# Substitutions in a nanobody directed at a DUF551 protein

The target was a DUF551 domain-containing protein from Cytophagales.

Target sequence: MNQKASSINWINIRDQQPMGEIQVLAIGHQDEMLIGLCYRQGDGFNCKAESAILENVSHWLNLGELRSLLHLQRPDQ

Starting nanobody: QVQLVETGGGLVQAGGSLRLSCAASGRTISDYSVAWFRQAPGTEREFVALIFSFGAKLYADSVKGRFVISRDNDKNMAYLQMNSLKSEDTAIYYCGAFNIGPPSGKHEVDLPMYWGQGTQVTVSS

Nothing was measured in the laboratory; all structures and outcomes were computed predictions.

## Mutant 1

F54M + E108T was predicted to leave the nanobody binding less tightly than the starting design, which remained the baseline. In CDR2, F54 had lain against target L25 and M33; methionine kept M33 but exchanged L25 for target D31. In CDR3, threonine gave up the salt bridge from E108 to target K4. Either loss could have contributed.

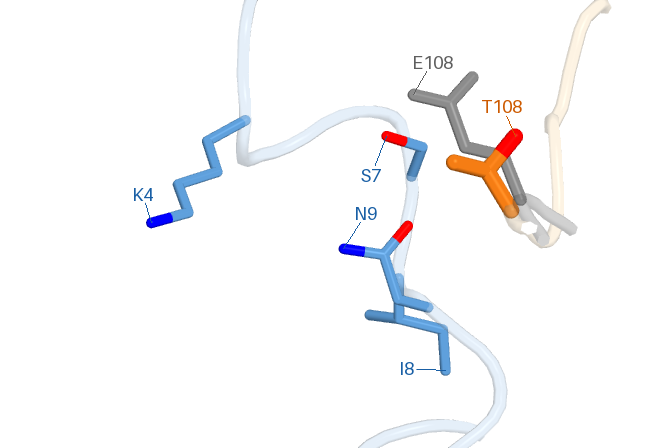
E108T beside target K4, S7, I8 and N9, with the old side chain gray, the new one orange and target residues blue. These views use one predicted model apiece and draw its polar contacts as dashes; the text counts only contacts that most of the models share.

## Mutant 2

The predicted affinity of F54Y + Y59H + I100L + P103I sank far below the baseline. The mutant could not be placed reliably on the target. Binder I100 had touched target W10 and L25, and P103 had covered target W10, I27 and H59. Both replacements were hydrophobic, so side-chain shape or loop geometry may have mattered, although no substitution was tested alone.

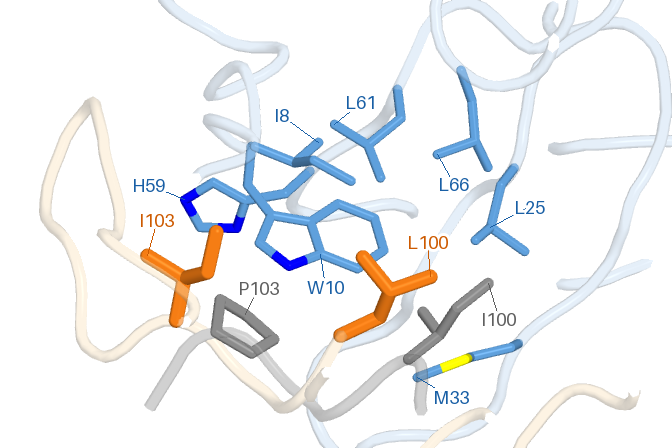
I100L and P103I among target W10, L25, H59 and neighbouring residues.

## Mutant 3

The binder received F54Y + L58Y + P102W + P103N, with essentially no change in predicted binding. N103 withdrew from target W10, I27 and H59, but binder W102 took over that surface and hydrogen-bonded to target D31, suggesting compensation. Y58 preserved the leucine's contacts, while Y54 lost target L25. The baseline was kept.

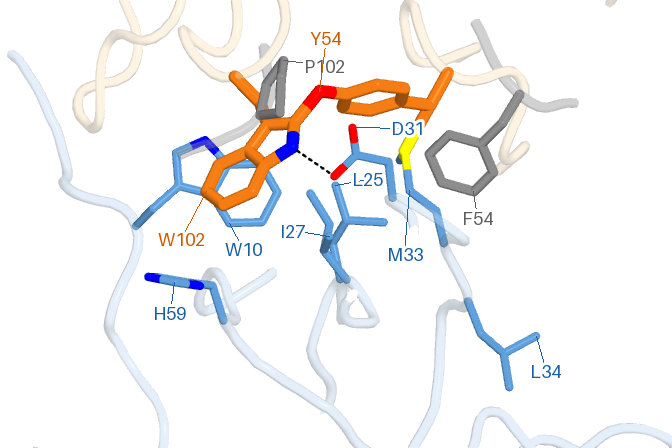
P102W and F54Y with target W10, I27, D31, M33 and H59.

## Mutant 4

Between the baseline and L50I + F98D + V109Y, the better predicted binder was the baseline. No dependable bound arrangement emerged. F98D put a charge where a ring had met target L70, and V109Y enlarged a side chain fitted against target I8 and L61. Either seemed a likelier cause than the conservative change at L50, which had only grazed the target.

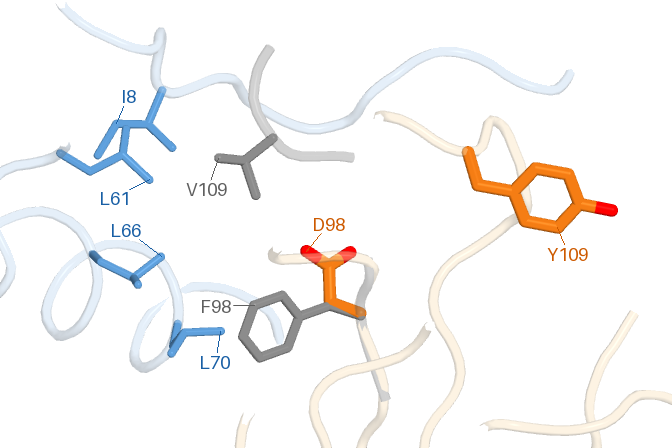
V109Y and F98D, overlaid on the baseline pose, near target I8, L61, L66 and L70.

## Mutant 5

I100G + L111Q was expected to loosen binding relative to the baseline. Glycine removed the side chain that had met target W10 and L25, while glutamine brought a polar amide to a position facing target L69 and Q73. Lost hydrophobic contact was a plausible cause, though the mutant's placement was uncertain.

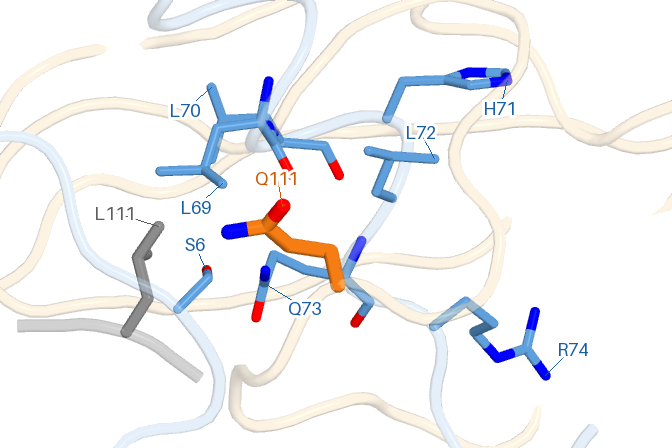
L111Q, overlaid on the baseline pose, beside target L69, L70 and Q73.

## Mutant 6

The predicted affinity of S30R + L58D + S104R rose above the baseline, and all three substitutions were carried forward. D58 stayed against target L63 and turned a packing contact with target R67 into a salt bridge. R104 formed another with target D31, where serine had held no lasting contact. R30 remained unengaged. Charge pairing probably supplied the gain, but the contributions could not be separated.

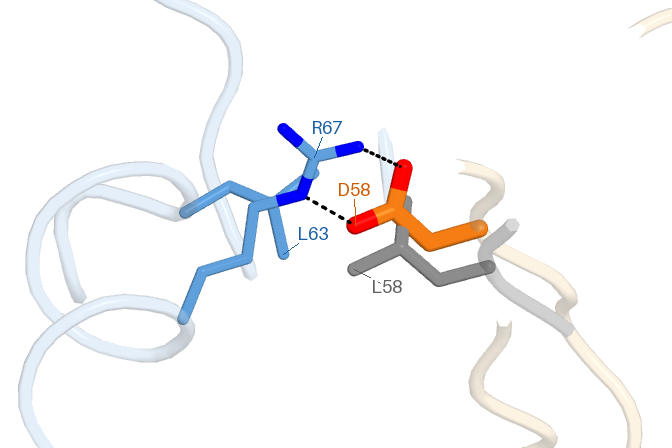
L58D beside target L63 and R67.

## Mutant 7

F98N + L111V was introduced, and predicted binding declined steeply from the new baseline. F98 and L111 had rested on target L70 and L69, respectively, neighbours in a helix. A polar asparagine and a shorter valine would presumably cover these leucines less well, although no reliable complex was available to show it.

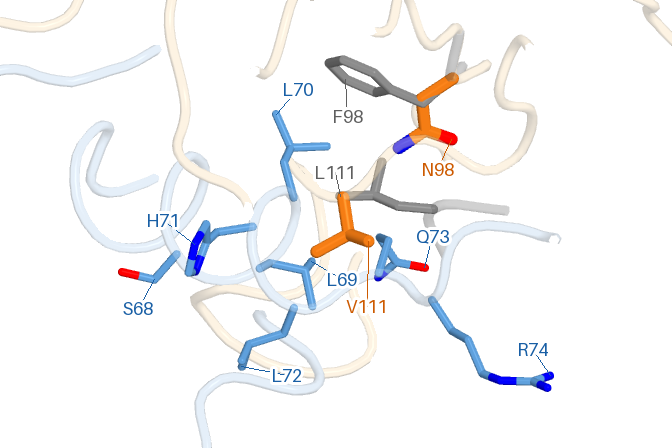
L111V and F98N, overlaid on the baseline pose, along target S68 to R74.

## Mutant 8

Of the baseline and F52D + E108K, the baseline was by far the better predicted binder. The mutant's position was unresolved. F52 had occupied a hydrophobic patch formed by target L25, I35, L63 and L66, where burying a carboxylate would probably be costly. The charge reversal at binder position 108, beside target S7, may have added to the loss.

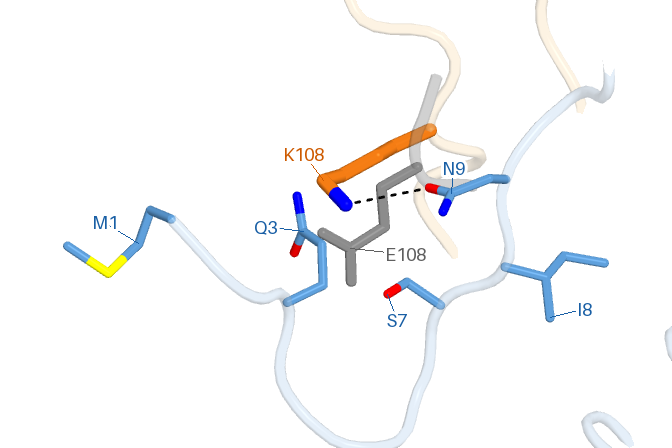
E108K near target M1, Q3, S7, I8 and N9.

## Mutant 9

F52W + F54Y was predicted to bind far less tightly than the baseline. Both positions stayed aromatic, yet no convincing complex resulted. Since F54Y had been tolerated in mutant 3, albeit in different company, suspicion fell on W52, whose larger ring may not have fitted between the target's strands and helix.

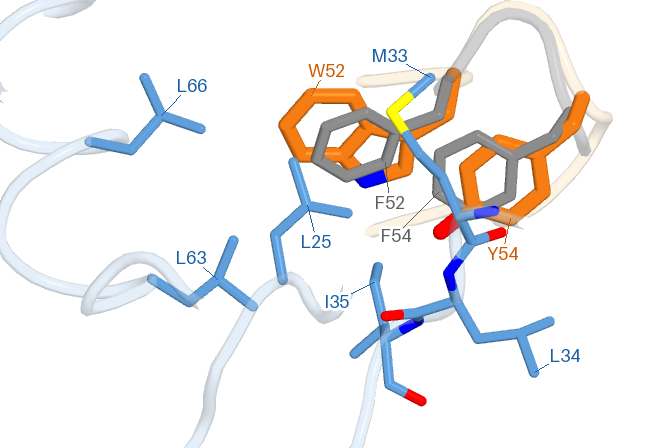
F52W and F54Y with target L25, M33, I35, L63 and L66.

## Mutant 10

The computed affinity of H107P + P112E climbed above the baseline, and this mutant replaced it. Like histidine, P107 touched target N9 and made a backbone hydrogen bond with target W10; E112 had no stable partner. Elsewhere, binder F54, V109 and L111 gained contacts with target L34, N9 and L70, respectively. Proline may have stiffened CDR3 in a suitable shape, but the direct contacts did not explain the gain.

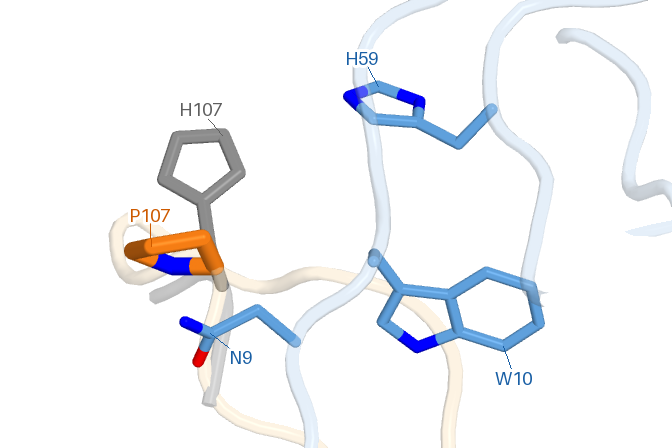
H107P beside target N9, W10 and H59.

## Mutant 11

The substitutions G101N + M113V were made, leaving predicted binding about the same. N101 retained the hydrogen bond to target W10, which used the binder's backbone rather than a side chain. V113 lost target Q73 and only brushed target L70, suggesting that methionine's reach was dispensable. The baseline stood.

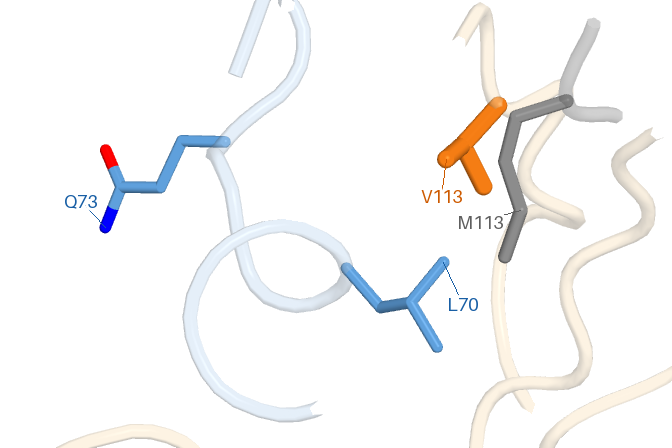
M113V near target L70 and Q73.

## Mutant 12

Between the baseline and I100V + E108N, neither was the better predicted binder, so the baseline was retained. V100 kept target W10 but no longer reached target L25 or L66. N108, like the glutamate, merely skimmed the target around I8 and N9. A smaller β-branched residue apparently sufficed at binder position 100.

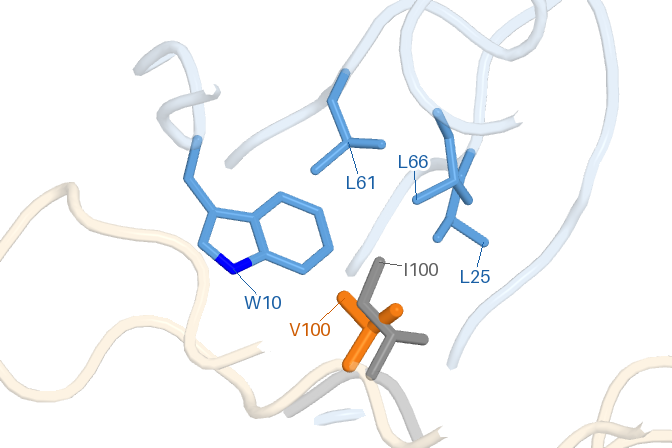
I100V with target W10, L25, L61 and L66.

## Mutant 13

G101P + P107V was expected to bind about as tightly as the baseline and was not adopted. Both positions preserved their backbone hydrogen bonds to target W10, and V107 also leaned against that residue. Framework contacts with target R67 and H71 were lost, perhaps offsetting the added packing.

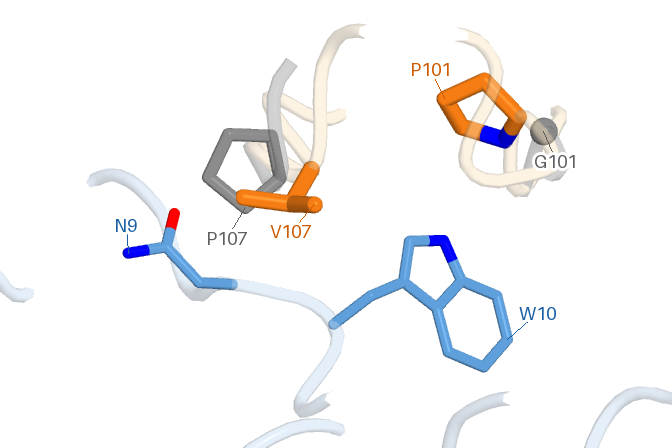
P107V and G101P beside target N9 and W10.

## Mutant 14

The predicted affinity of I100A + V109E fell far below the baseline. Alanine surrendered the isoleucine's packing against target W10, L25 and L66. E109 kept the backbone hydrogen bond with target I8 but lost the valine's packing along target I8, N9 and W10. Backbone pairing thus seemed insufficient without nonpolar side chains around it.

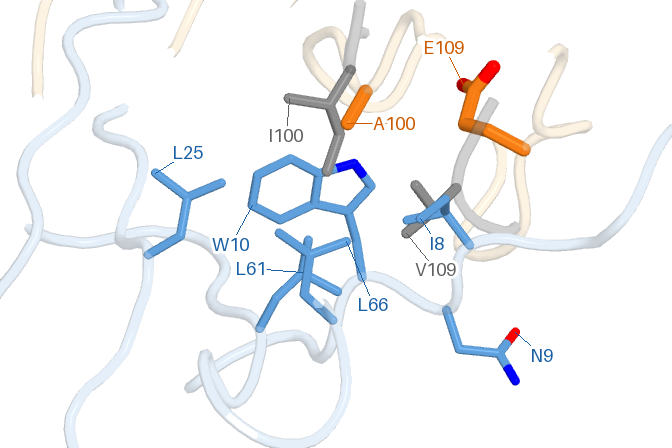
V109E and I100A among target I8, W10, L25, L61 and L66.

## Mutant 15

The binder was given G101N + P103G + R104W + Y114L, and predicted binding declined. G103 left target W10, I27 and H59, and W104 forfeited the salt bridge to target D31. The backbone hydrogen bond to target W10 moved from binder position 101 to 100, suggesting that the loop had slipped. Position 114 stayed out of contact. G101N had been tolerated earlier, making positions 103 and 104 likelier causes.

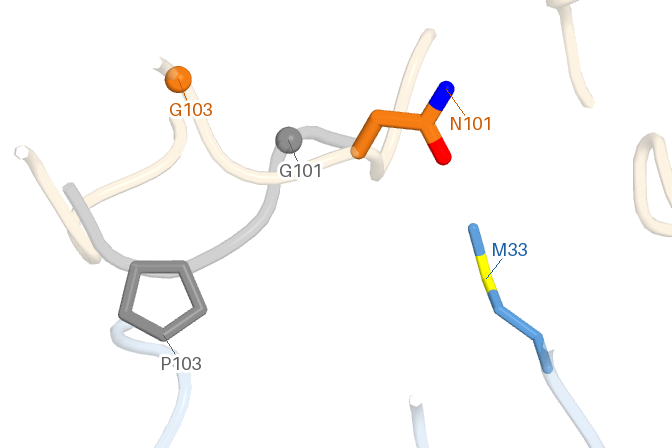
P103G and G101N near target M33, with the baseline binder overlaid on the new pose.

## Mutant 16

Of the baseline and N99R + K106S + E108N + M113V, the better predicted binder was the mutant, which became the baseline. The N108 amide hydrogen-bonded to target S7 and N9, which glutamate had scarcely reached. V113 kept target Q73, while R99 and S106 made no persistent contact. E108N and M113V had each appeared in neutral mutants, so the benefit may have depended on the combination, perhaps through loop shape.

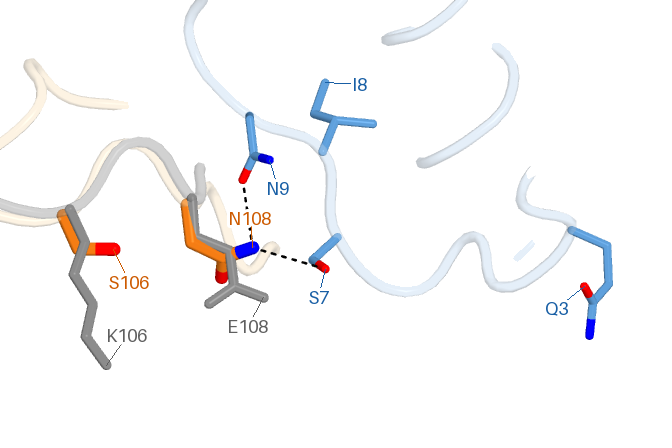
E108N and K106S with target Q3, S7, I8 and N9.

## Mutant 17

D31T + V34I, in the binder's CDR1, was predicted to leave binding about as tight as before. Neither position engaged the target steadily before or after substitution, consistent with the lack of effect. The baseline was unchanged.

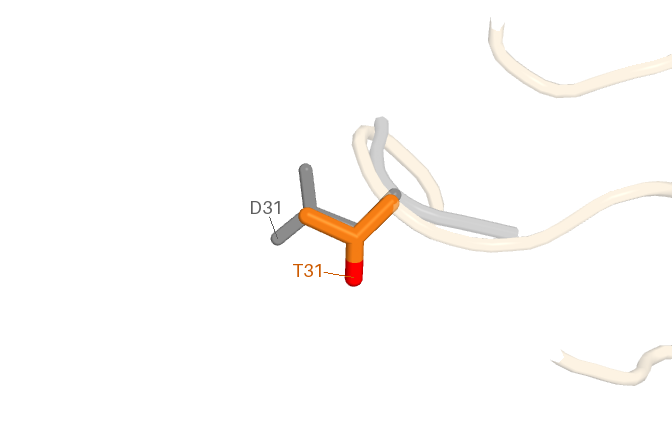
Binder substitution D31T, with no target residue close enough to be drawn.

## Mutant 18

The modelled affinity of F52N + P103I + P107V dropped far below the baseline. No trustworthy binding geometry was found. Asparagine removed the ring facing target L25, I35, L63 and L66, and isoleucine replaced the proline lying against target W10 and H59. P107V had been tolerated in mutant 13, which pointed toward the other two substitutions.

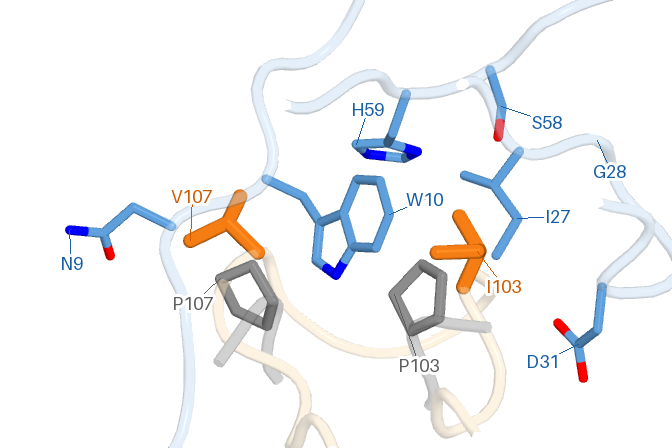
P103I and P107V near target N9, W10, I27 and H59.

## Mutant 19

F52L + F98I + P103E + R104Y was introduced, and the predicted outcome was a large decline in binding. The mutant had no well-defined place on the target. It lacked two rings that had covered target leucines, carried a charge where proline had met target W10, and could no longer pair an arginine with target D31. Any of these could have contributed.

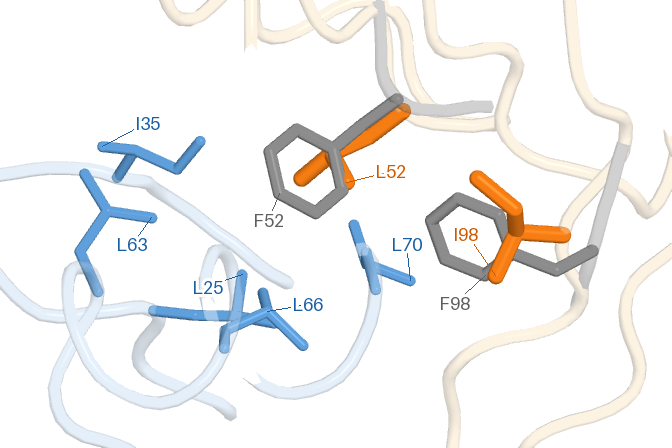
F52L and F98I with target L25, I35, L63, L66 and L70.

## The resulting design and the target's preferences

The best design was mutant 16, which had accumulated S30R + L58D + N99R + S104R + K106S + H107P + E108N + P112E + M113V. Its predicted binding was far better than that of the starting nanobody, and its interface was modelled with moderate confidence.

Final sequence: QVQLVETGGGLVQAGGSLRLSCAASGRTIRDYSVAWFRQAPGTEREFVALIFSFGAKDYADSVKGRFVISRDNDKNMAYLQMNSLKSEDTAIYYCGAFRIGPPRGSPNVDLEVYWGQGTQVTVSS

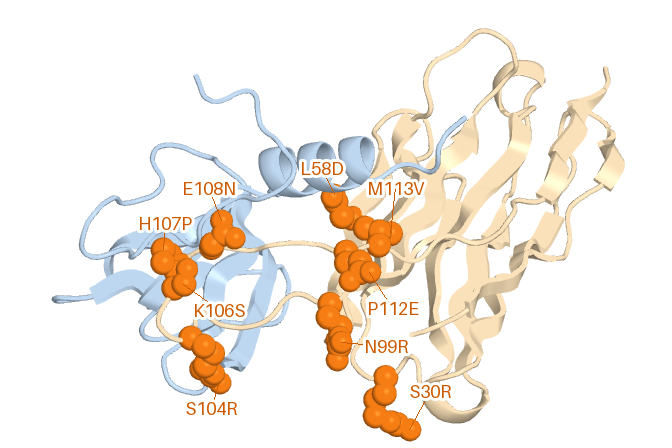
The final complex, with the target pale blue, the binder pale orange and side chains that differ from the start shown as orange spheres.

Because substitutions always came in groups, individual preferences remained inferences. The predictions favored a closely fitted hydrophobic centre: binder F52 against target L25, I35, L63 and L66; F98 and L111 on the target helix at L69 and L70; isoleucine or valine at binder position 100; and V109 against target I8. They also favored covering target W10 and H59 with binder P103, or possibly W102.

Around this centre, the favored design paired binder D58 with target R67 and binder R104 with target D31. Binder G101, P107 and V109 held the target's I8 to W10 segment through backbone hydrogen bonds, supported by the N108 amide. Positions 101, 107 and 113 tolerated some variation.

The predictions disfavored every mutant that replaced binder F52, F98, V109 or L111. The changes to avoid were polar or charged residues in the hydrophobic centre, truncation of I100 to alanine or glycine, and even hydrophobic replacements that altered the fit, such as F52W.